User: The target is a DUF424 domain-containing protein from a Thermoprotei archaeon.

Target sequence: MKNMCYVKVHEVRGEVVVSICDADLLGKKFKQGNIVIDFSSSFFGGKLMEIDQALALLEAATIASLFGENVINRAIEKGLLSKDAPIKVAGIPHVQLIR

Starting nanobody, numbered sequentially along the chain: QVQLVESGGGSVQAGGSLRLSCAASGYTRRLLLRGWFRQAPGKEREGVAALNVVNGNTYYADSVKGRFTVSLDNAKNTVYLQMNSLKPEDTALYYCAAGQNAGIVSIDPSFYQYWGQGTQVTVSA

Here is the predicted structure of the unmutated complex.
């Protein structure tokens, strides 16, 4: 689902960490060299929602971790990220936002 | 400012065990990625183990998998490296490190902003 993502909110050490990943990434694991991304339920397996709805949650986040072409491209379209902000981590577009 | 201080290094015979500690102090709230690295004389620094503080996910270099375990004591703000079945090739200066990325585990040093001074581990045959 190109417009859907998984969102999980973590409260850790006084931070509000919001993880958002493209829906099709959940349950997959990617490795490139010494880098591993595990799209496991423990970090990413929150609620399935539309990307625009998920991006609205960023206002409450102190740290946001975004993964996937669909989430990242939509965030750029909405002016939440510059087009130069994303990096590739094990082949997956990624941005971490820290307020 | 953040400080990371390693301890627990020493000399041990092959087959033995050691437990390294890494105490963190200062502004540590956002140190959500923790790692251990090592460097032997004449070699490049290599990643050993990593831990994501948010969900406890870990990753190990193939050379130590099954023998080393990384863990966190949140109350003490201390990360441990339990090293079992030690081999002479594990001899190195061991560094702890901390980074801010919340979504990955990695033994790539580019994800780590803070580094300790290191503790020596020597494993004799």
């Amino acid at each position: 689902m190109k417009n859907m993502c998984y969102v999980k909110v973590h409260e850790v050490r006084g931070e509000v960490v919001v993880s958002i990943c493209d829906a099709d990434l959940l349950g997959k694991k990617f490795k490139q060299g010494n880098i591993v991304i595990d799209f496991s339920s423990s970090f990413f397996g929150g609620k399935l929602m539309e990307i625009d709805q998920a991006l609205a949650l960023l206002e409450a986040a102190t740290i946001a971790s975004l993964f996937g072409e669909n989430v990242i491209n939509r965030a750029i379209e909405k002016g939440l990220l510059s087009k130069d902000a994303p990096i590739k981590v094990a082949g997956i577009p990624h941005v971490q936002l820290i307020r | 400012q953040v400080q990371l201080v390693e301890s627990g290094g020493g000399s041990v015979q092959a087959g033995g065990s050691l437990r390294l500690s890494c105490a963190a102090s200062g502004y540590t709230r956002r140190l959500l990625l923790r790692g251990w690295f090592r460097q032997a004389p004449g070699k490049e620094r290599e990643g050993v183990a990593a831990l994501n503080v948010v969900n406890g996910n870990t990753y190990y270099a193939d050379s130590v998998k099954g023998r080393f375990t990384v863990s966190l004591d949140n109350a003490k703000n201390t990360v441990y490296l339990q090293m079992n079945s030690l081999k002479p090739e594990d001899t190195a200066l061991y560094y702890c490190a901390a980074g801010q990325n919340a979504g990955i585990v990695s033994i790539d040093p580019s994800f780590y902003q803070y580094w300790g001074q290191g503790t020596q581990v020597t494993v004799s045959a």

Expert: Every effect described here rests on a model's scoring of a predicted interface, so structures and outcomes alike are computed rather than measured.

User: What happens with Y27D in CDR1 and S106P in CDR3?

Expert: The pair scores about level with the starting design, which remains the baseline. Position 27 goes from grazing target E15 to having no lasting contact. Proline still rests on target I35 but cannot make serine's hydrogen bond to the target N34 backbone, a loss that seems tolerable here.

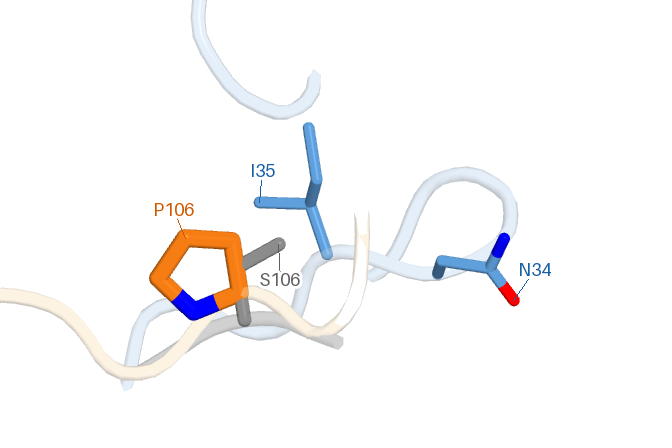
S106P beside target N34 and I35, with the old side chain gray, the new one orange and target residues blue. Dashes in these pictures mark polar contacts in a single prediction; the description keeps to bonds found in a majority of the models.

User: And N101L with V105I, both in CDR3?

Expert: Predicted affinity is essentially unchanged. Leucine gives up the hydrogen bond from N101 to target H94, while I105 keeps its backbone pairing with target V36 and adds side-chain packing there. The loss and gain may cancel, and neither mutation is kept.

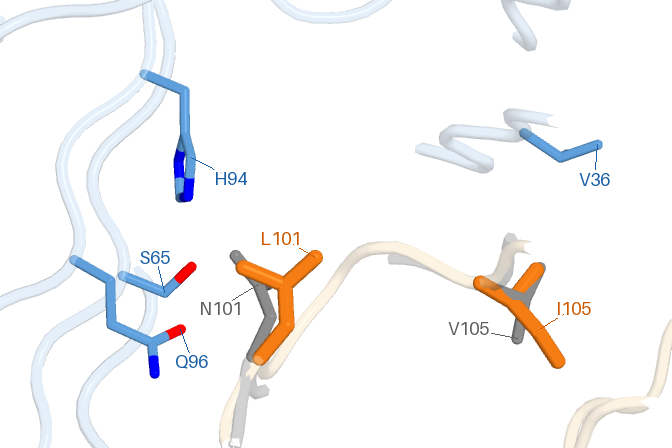
V105I and N101L with target V36, S65, H94 and Q96.

User: How do R30H in CDR1 and D108N in CDR3 fare?

Expert: They score below the baseline. Binder R30 forms a salt bridge with target E15, hydrogen-bonds to the target R99 backbone and lies against target I63 and I98. Histidine, shorter and mostly neutral, retains only glancing contact. That is a likely cost, though N108 also sheds a charge as it settles against target N34 and I35.

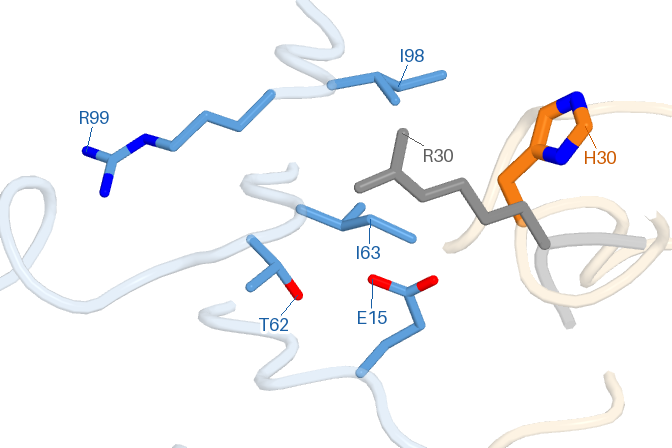
R30H with target E15, T62, I63, I98 and R99.

User: What about L32N in CDR1 with A102I in CDR3?

Expert: Predicted affinity decreases sharply. N32 gains a hydrogen bond to target R13, but binder framework residues N74 and N77 lose theirs. I102 keeps alanine's backbone bond to target Q96 and adds contact with target V17, F43, I63 and S65. The extra bulk may fit poorly, but either mutation could be responsible.

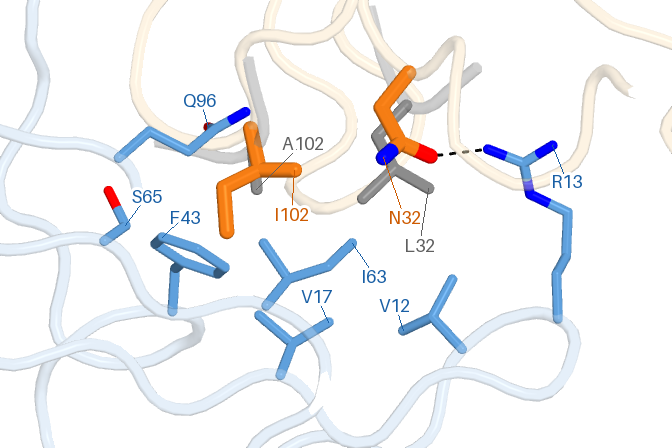
A102I and L32N with target V12, R13, V17, F43, I63, S65 and Q96.

User: What does A102L do alone?

Expert: It is inferior by the score. Leucine presses against target I63, S65 and Q96 and adds a backbone bond to S65, yet binder N101 loses its bond to target H94 and binder F111 leaves target V89. A larger side chain here seems to disturb the surrounding loop.

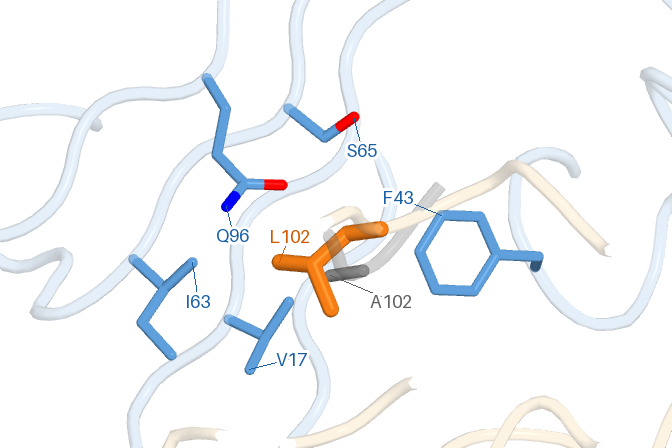
A102L with target V17, F43, I63, S65 and Q96.

User: What comes of G103F with V105I in CDR3?

Expert: This trial is predicted to boost binding, and both mutations enter the baseline. Glycine only skims the target, whereas F103 nestles among target H10, V17, V18, S19, F43, F44, S65 and F67, a largely hydrophobic pocket well suited to an aromatic ring. I105 again packs against target V36. Filling the pocket is probably the main gain, though G103F is never tried alone.

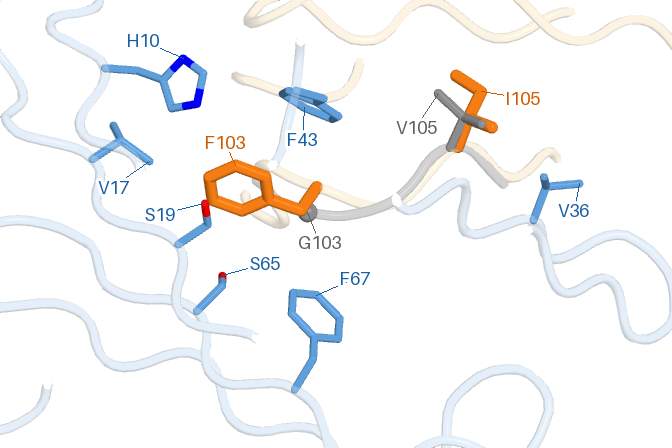
G103F and V105I with target H10, V17, S19, V36, F43, S65 and F67.

User: How about I104V and F111L in CDR3?

Expert: The result scores below the new baseline. Position 104 still meets target V89, and position 111 still meets target I35. Smaller side chains may bury less hydrophobic surface, but the contacts show no clear cause.

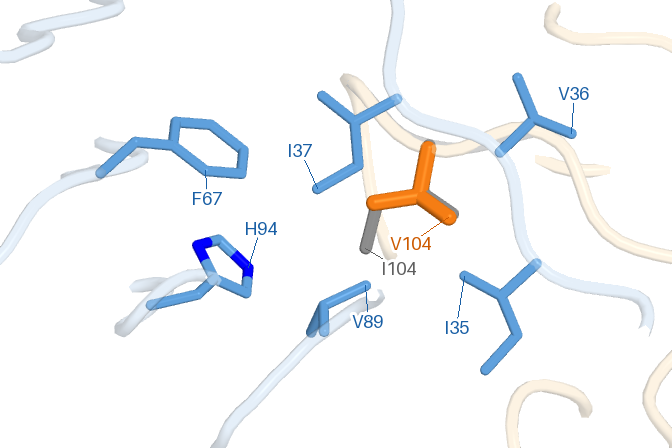
I104V with target I35, V36, I37, F67, V89 and H94.

User: And T28I in CDR1 with D108N?

Expert: Together they are predicted to diminish binding greatly. Position 28 loses its backbone hydrogen bond to target R13, and neighboring binder R29 comes away from target G14, suggesting that CDR1 shifts. N108 only brushes target I35, much as aspartate does, so its share is unclear.

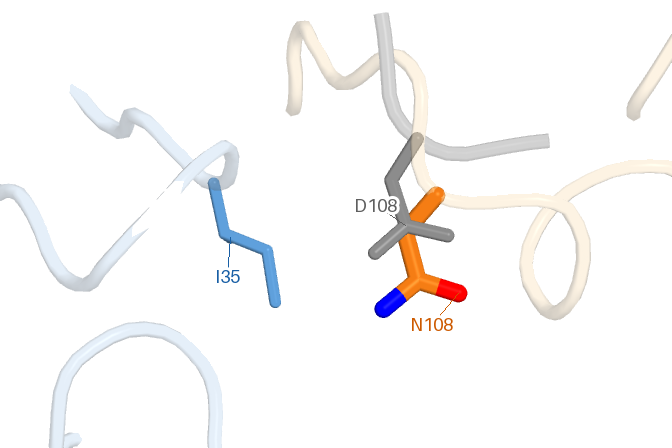
D108N beside target I35.

User: What if L31R in CDR1 accompanies I104V?

Expert: That design is far inferior by the score. Binder L31 makes a backbone bond to target R13, while R31 has no stable contact, perhaps because the positive charges repel. V104 keeps target V89 and adds target F67, but binder F103 loses touch with target V18. The two effects cannot be separated.

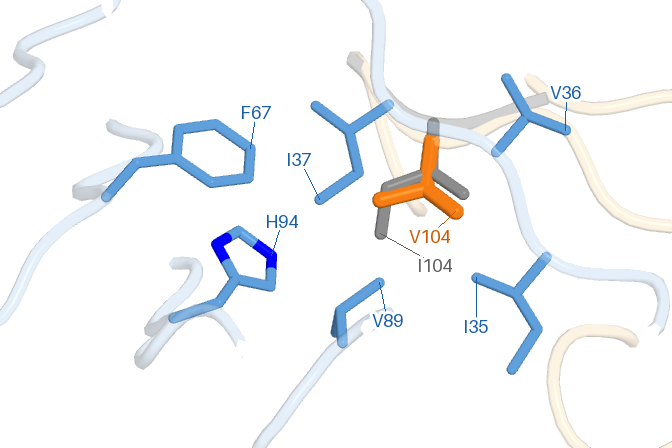
I104V with target I35, V36, I37, F67, V89 and H94.

User: What do F103I and I107Q do in CDR3?

Expert: Predicted affinity decreases. I103 still reaches target F43, F44 and F67 but no longer H10, V17, V18, S19 or S65. Q107 preserves the backbone pairing and packing with target N34, so an underfilled pocket at 103 is the likelier explanation.

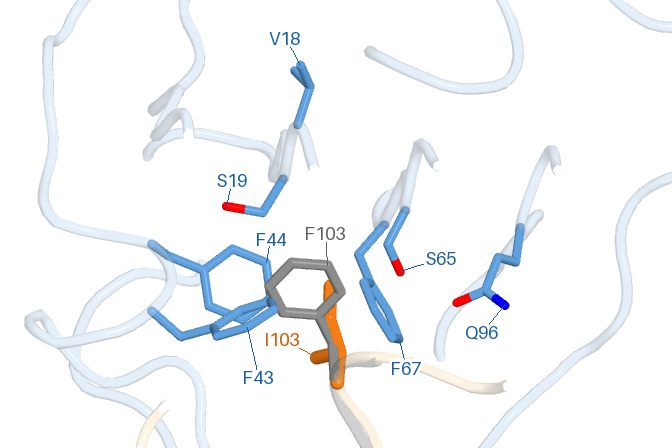
F103I with target V18, S19, F43, F44, S65, F67 and Q96.

User: How does T28I fare by itself?

Expert: It scores below the baseline. The backbone bond to target R13 survives this time, but binder R29 again loses target G14. Small, polar threonine may help position CDR1. The drop is smaller than with D108N included, suggesting that D108N carries its own cost.

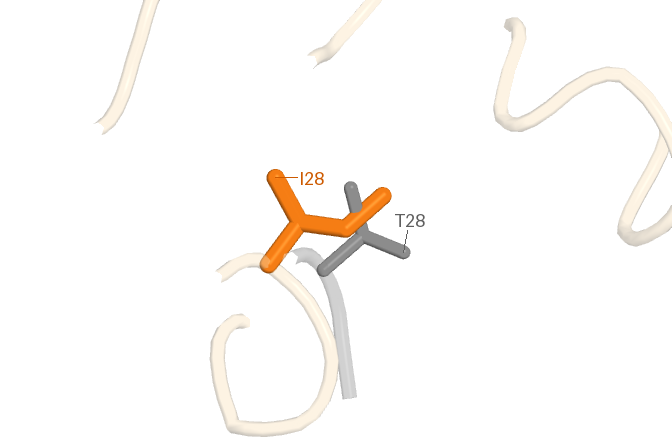
T28I, with no target residue near enough to be drawn.

User: What about L31Y in CDR1 and I107N in CDR3?

Expert: These are predicted to diminish binding. Y31 lacks leucine's backbone bond to target R13, and binder T28 and R29 lose their bonds to it too. N107 keeps the contacts with target N34. A displaced CDR1 could explain the result, although the polar side chain at 107 may contribute.

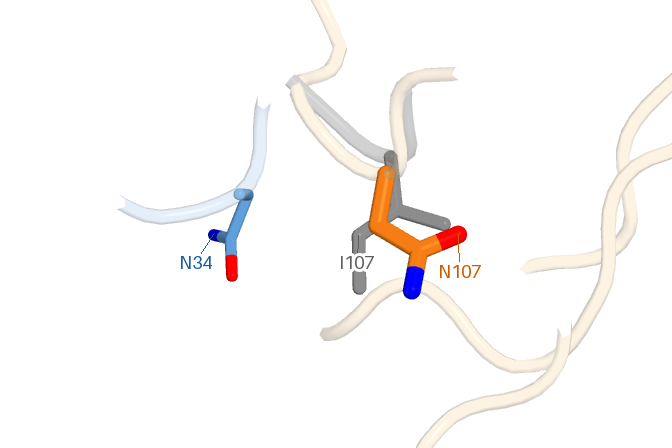
I107N beside target N34.

User: And R30W in CDR1 with N101T in CDR3?

Expert: The pair scores far below the baseline. Tryptophan holds on to target I98 but loses arginine's salt bridge to target E15 and its bond to the target R99 backbone. Threonine, shorter than asparagine, loses the bond to target H94. Both remove polar anchors, and as with histidine, a ring seems a poor substitute for binder R30.

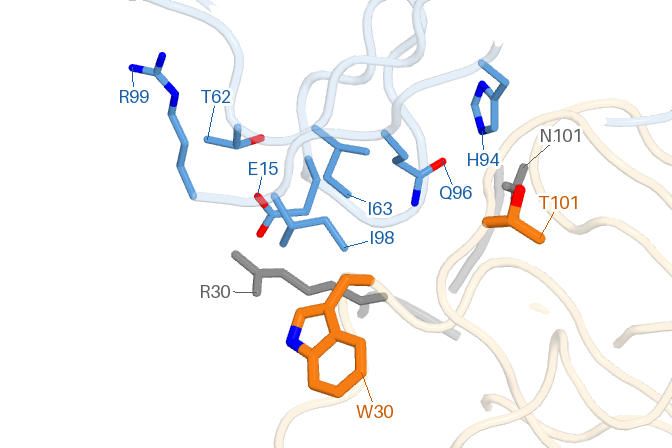
R30W and N101T with target E15, T62, I63, H94, Q96, I98 and R99.

User: What happens with A102Q and F111A in CDR3?

Expert: There is a large decrease in predicted affinity. Q102 adds a side-chain bond to target Q96 and contact with target I63, but binder F103 slips from target V18. A111 gives up phenylalanine's packing against target I35. Both crowding at 102 and lost hydrophobic cover at 111 are plausible causes.

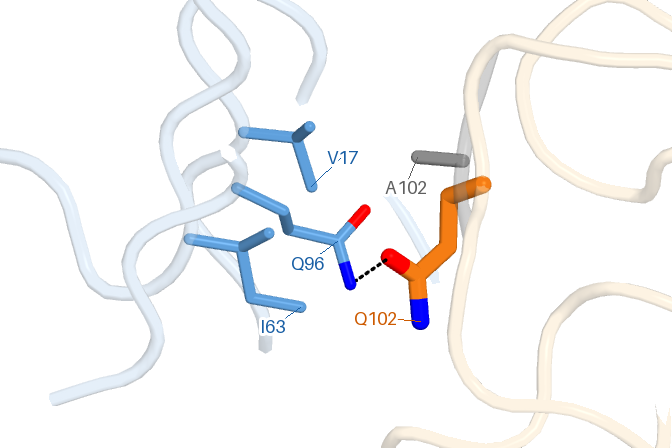
A102Q with target V17, I63 and Q96.

User: How do I107L and D108E in CDR3 compare?

Expert: They are far superior by the score, and both join the baseline. L107 retains the backbone pairing and packing with target N34. Where aspartate hardly reaches, the longer E108 hydrogen-bonds to target N34 and lies against it and I35, although binder S106 loses its bond to N34. Binder Y59 also gains contact with target N34, and binder I104 with target F67. Glutamate's reach may be what helps, but neither mutation is tested separately.

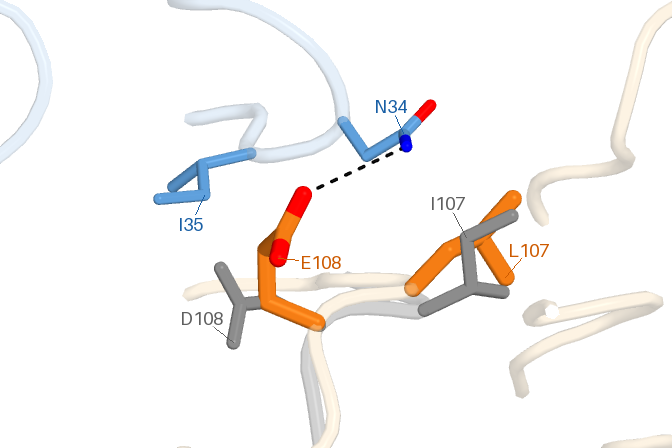
D108E and I107L with target N34 and I35.

User: What about R34I in CDR1 with Y59E in CDR2?

Expert: This combination scores below the updated baseline. Replacing binder R34 removes a positive charge near target R13, and E59 turns a hydrogen bond with target K31 into a salt bridge. However, position 59 keeps target V36 while losing target N34, and binder V54 leaves target F43. Lost packing may outweigh the better charge pairing.

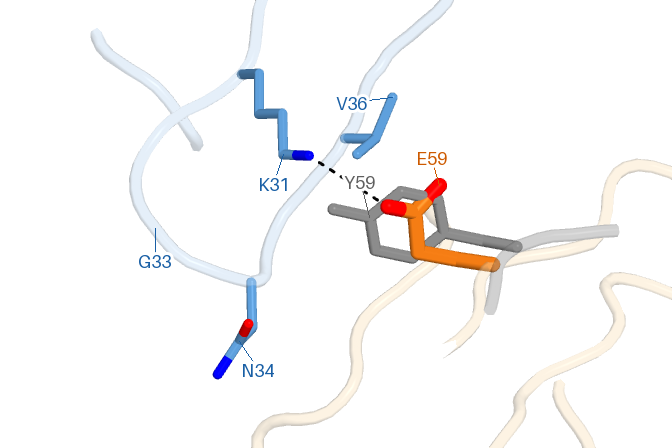
Y59E with target K31, G33, N34 and V36.

User: And N52L in CDR2?

Expert: Predicted affinity increases, so the mutation is kept. Both side chains sit against target F43, and nonpolar leucine probably suits that aromatic ring better than a polar amide does. The gain comes even though binder E108 loses its hydrogen bond to target N34 and the binder's bonds to target R13 rearrange.

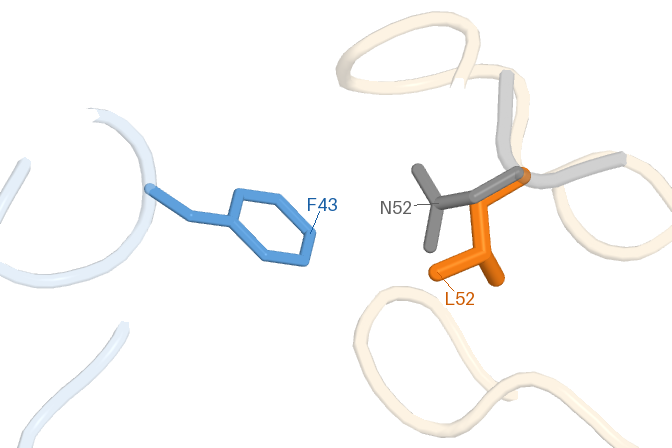
N52L beside target F43.

User: Which design is best overall?

Expert: The one carrying N52L, G103F, V105I, I107L and D108E. It scores far above the start, with a confidently predicted interface.

Final sequence: QVQLVESGGGSVQAGGSLRLSCAASGYTRRLLLRGWFRQAPGKEREGVAALLVVNGNTYYADSVKGRFTVSLDNAKNTVYLQMNSLKPEDTALYYCAAGQNAFIISLEPSFYQYWGQGTQVTVSA

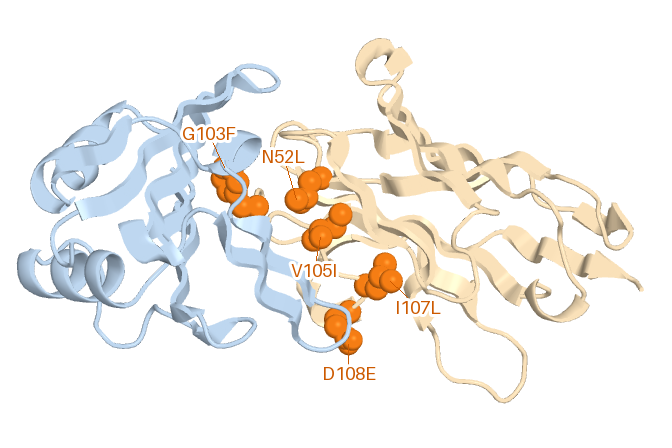
The final complex, with the target pale blue, the binder pale orange and side chains that differ from the start as orange spheres.

User: What does this target want from a binder?

Expert: The predictions favor a CDR3 that places an aromatic ring at 103 in the pocket around target F43, F44 and F67. Beside it, they favor a small alanine at 102 against target Q96, and N101 bonding to target H94. Binder I104 and F111 supply hydrophobic cover, while I105 and L107 pair through their backbones with target V36 and N34. Glutamate at 108 lies against target I35, with its benefit seen only alongside L107.

In CDR2, they favor hydrophobic L52 and V54 against target F43, and Y59 spanning target K31, N34 and V36. In CDR1, they favor R29 and R30 pairing with target E15, with T28 and L31 retained near target R13.

The changes to avoid, on these predictions, are enlarging binder position 102, replacing T28 with isoleucine, putting a ring at 30, and shrinking 103, 104 or 111. Only the first two have support from single mutations, so the rest are less certain.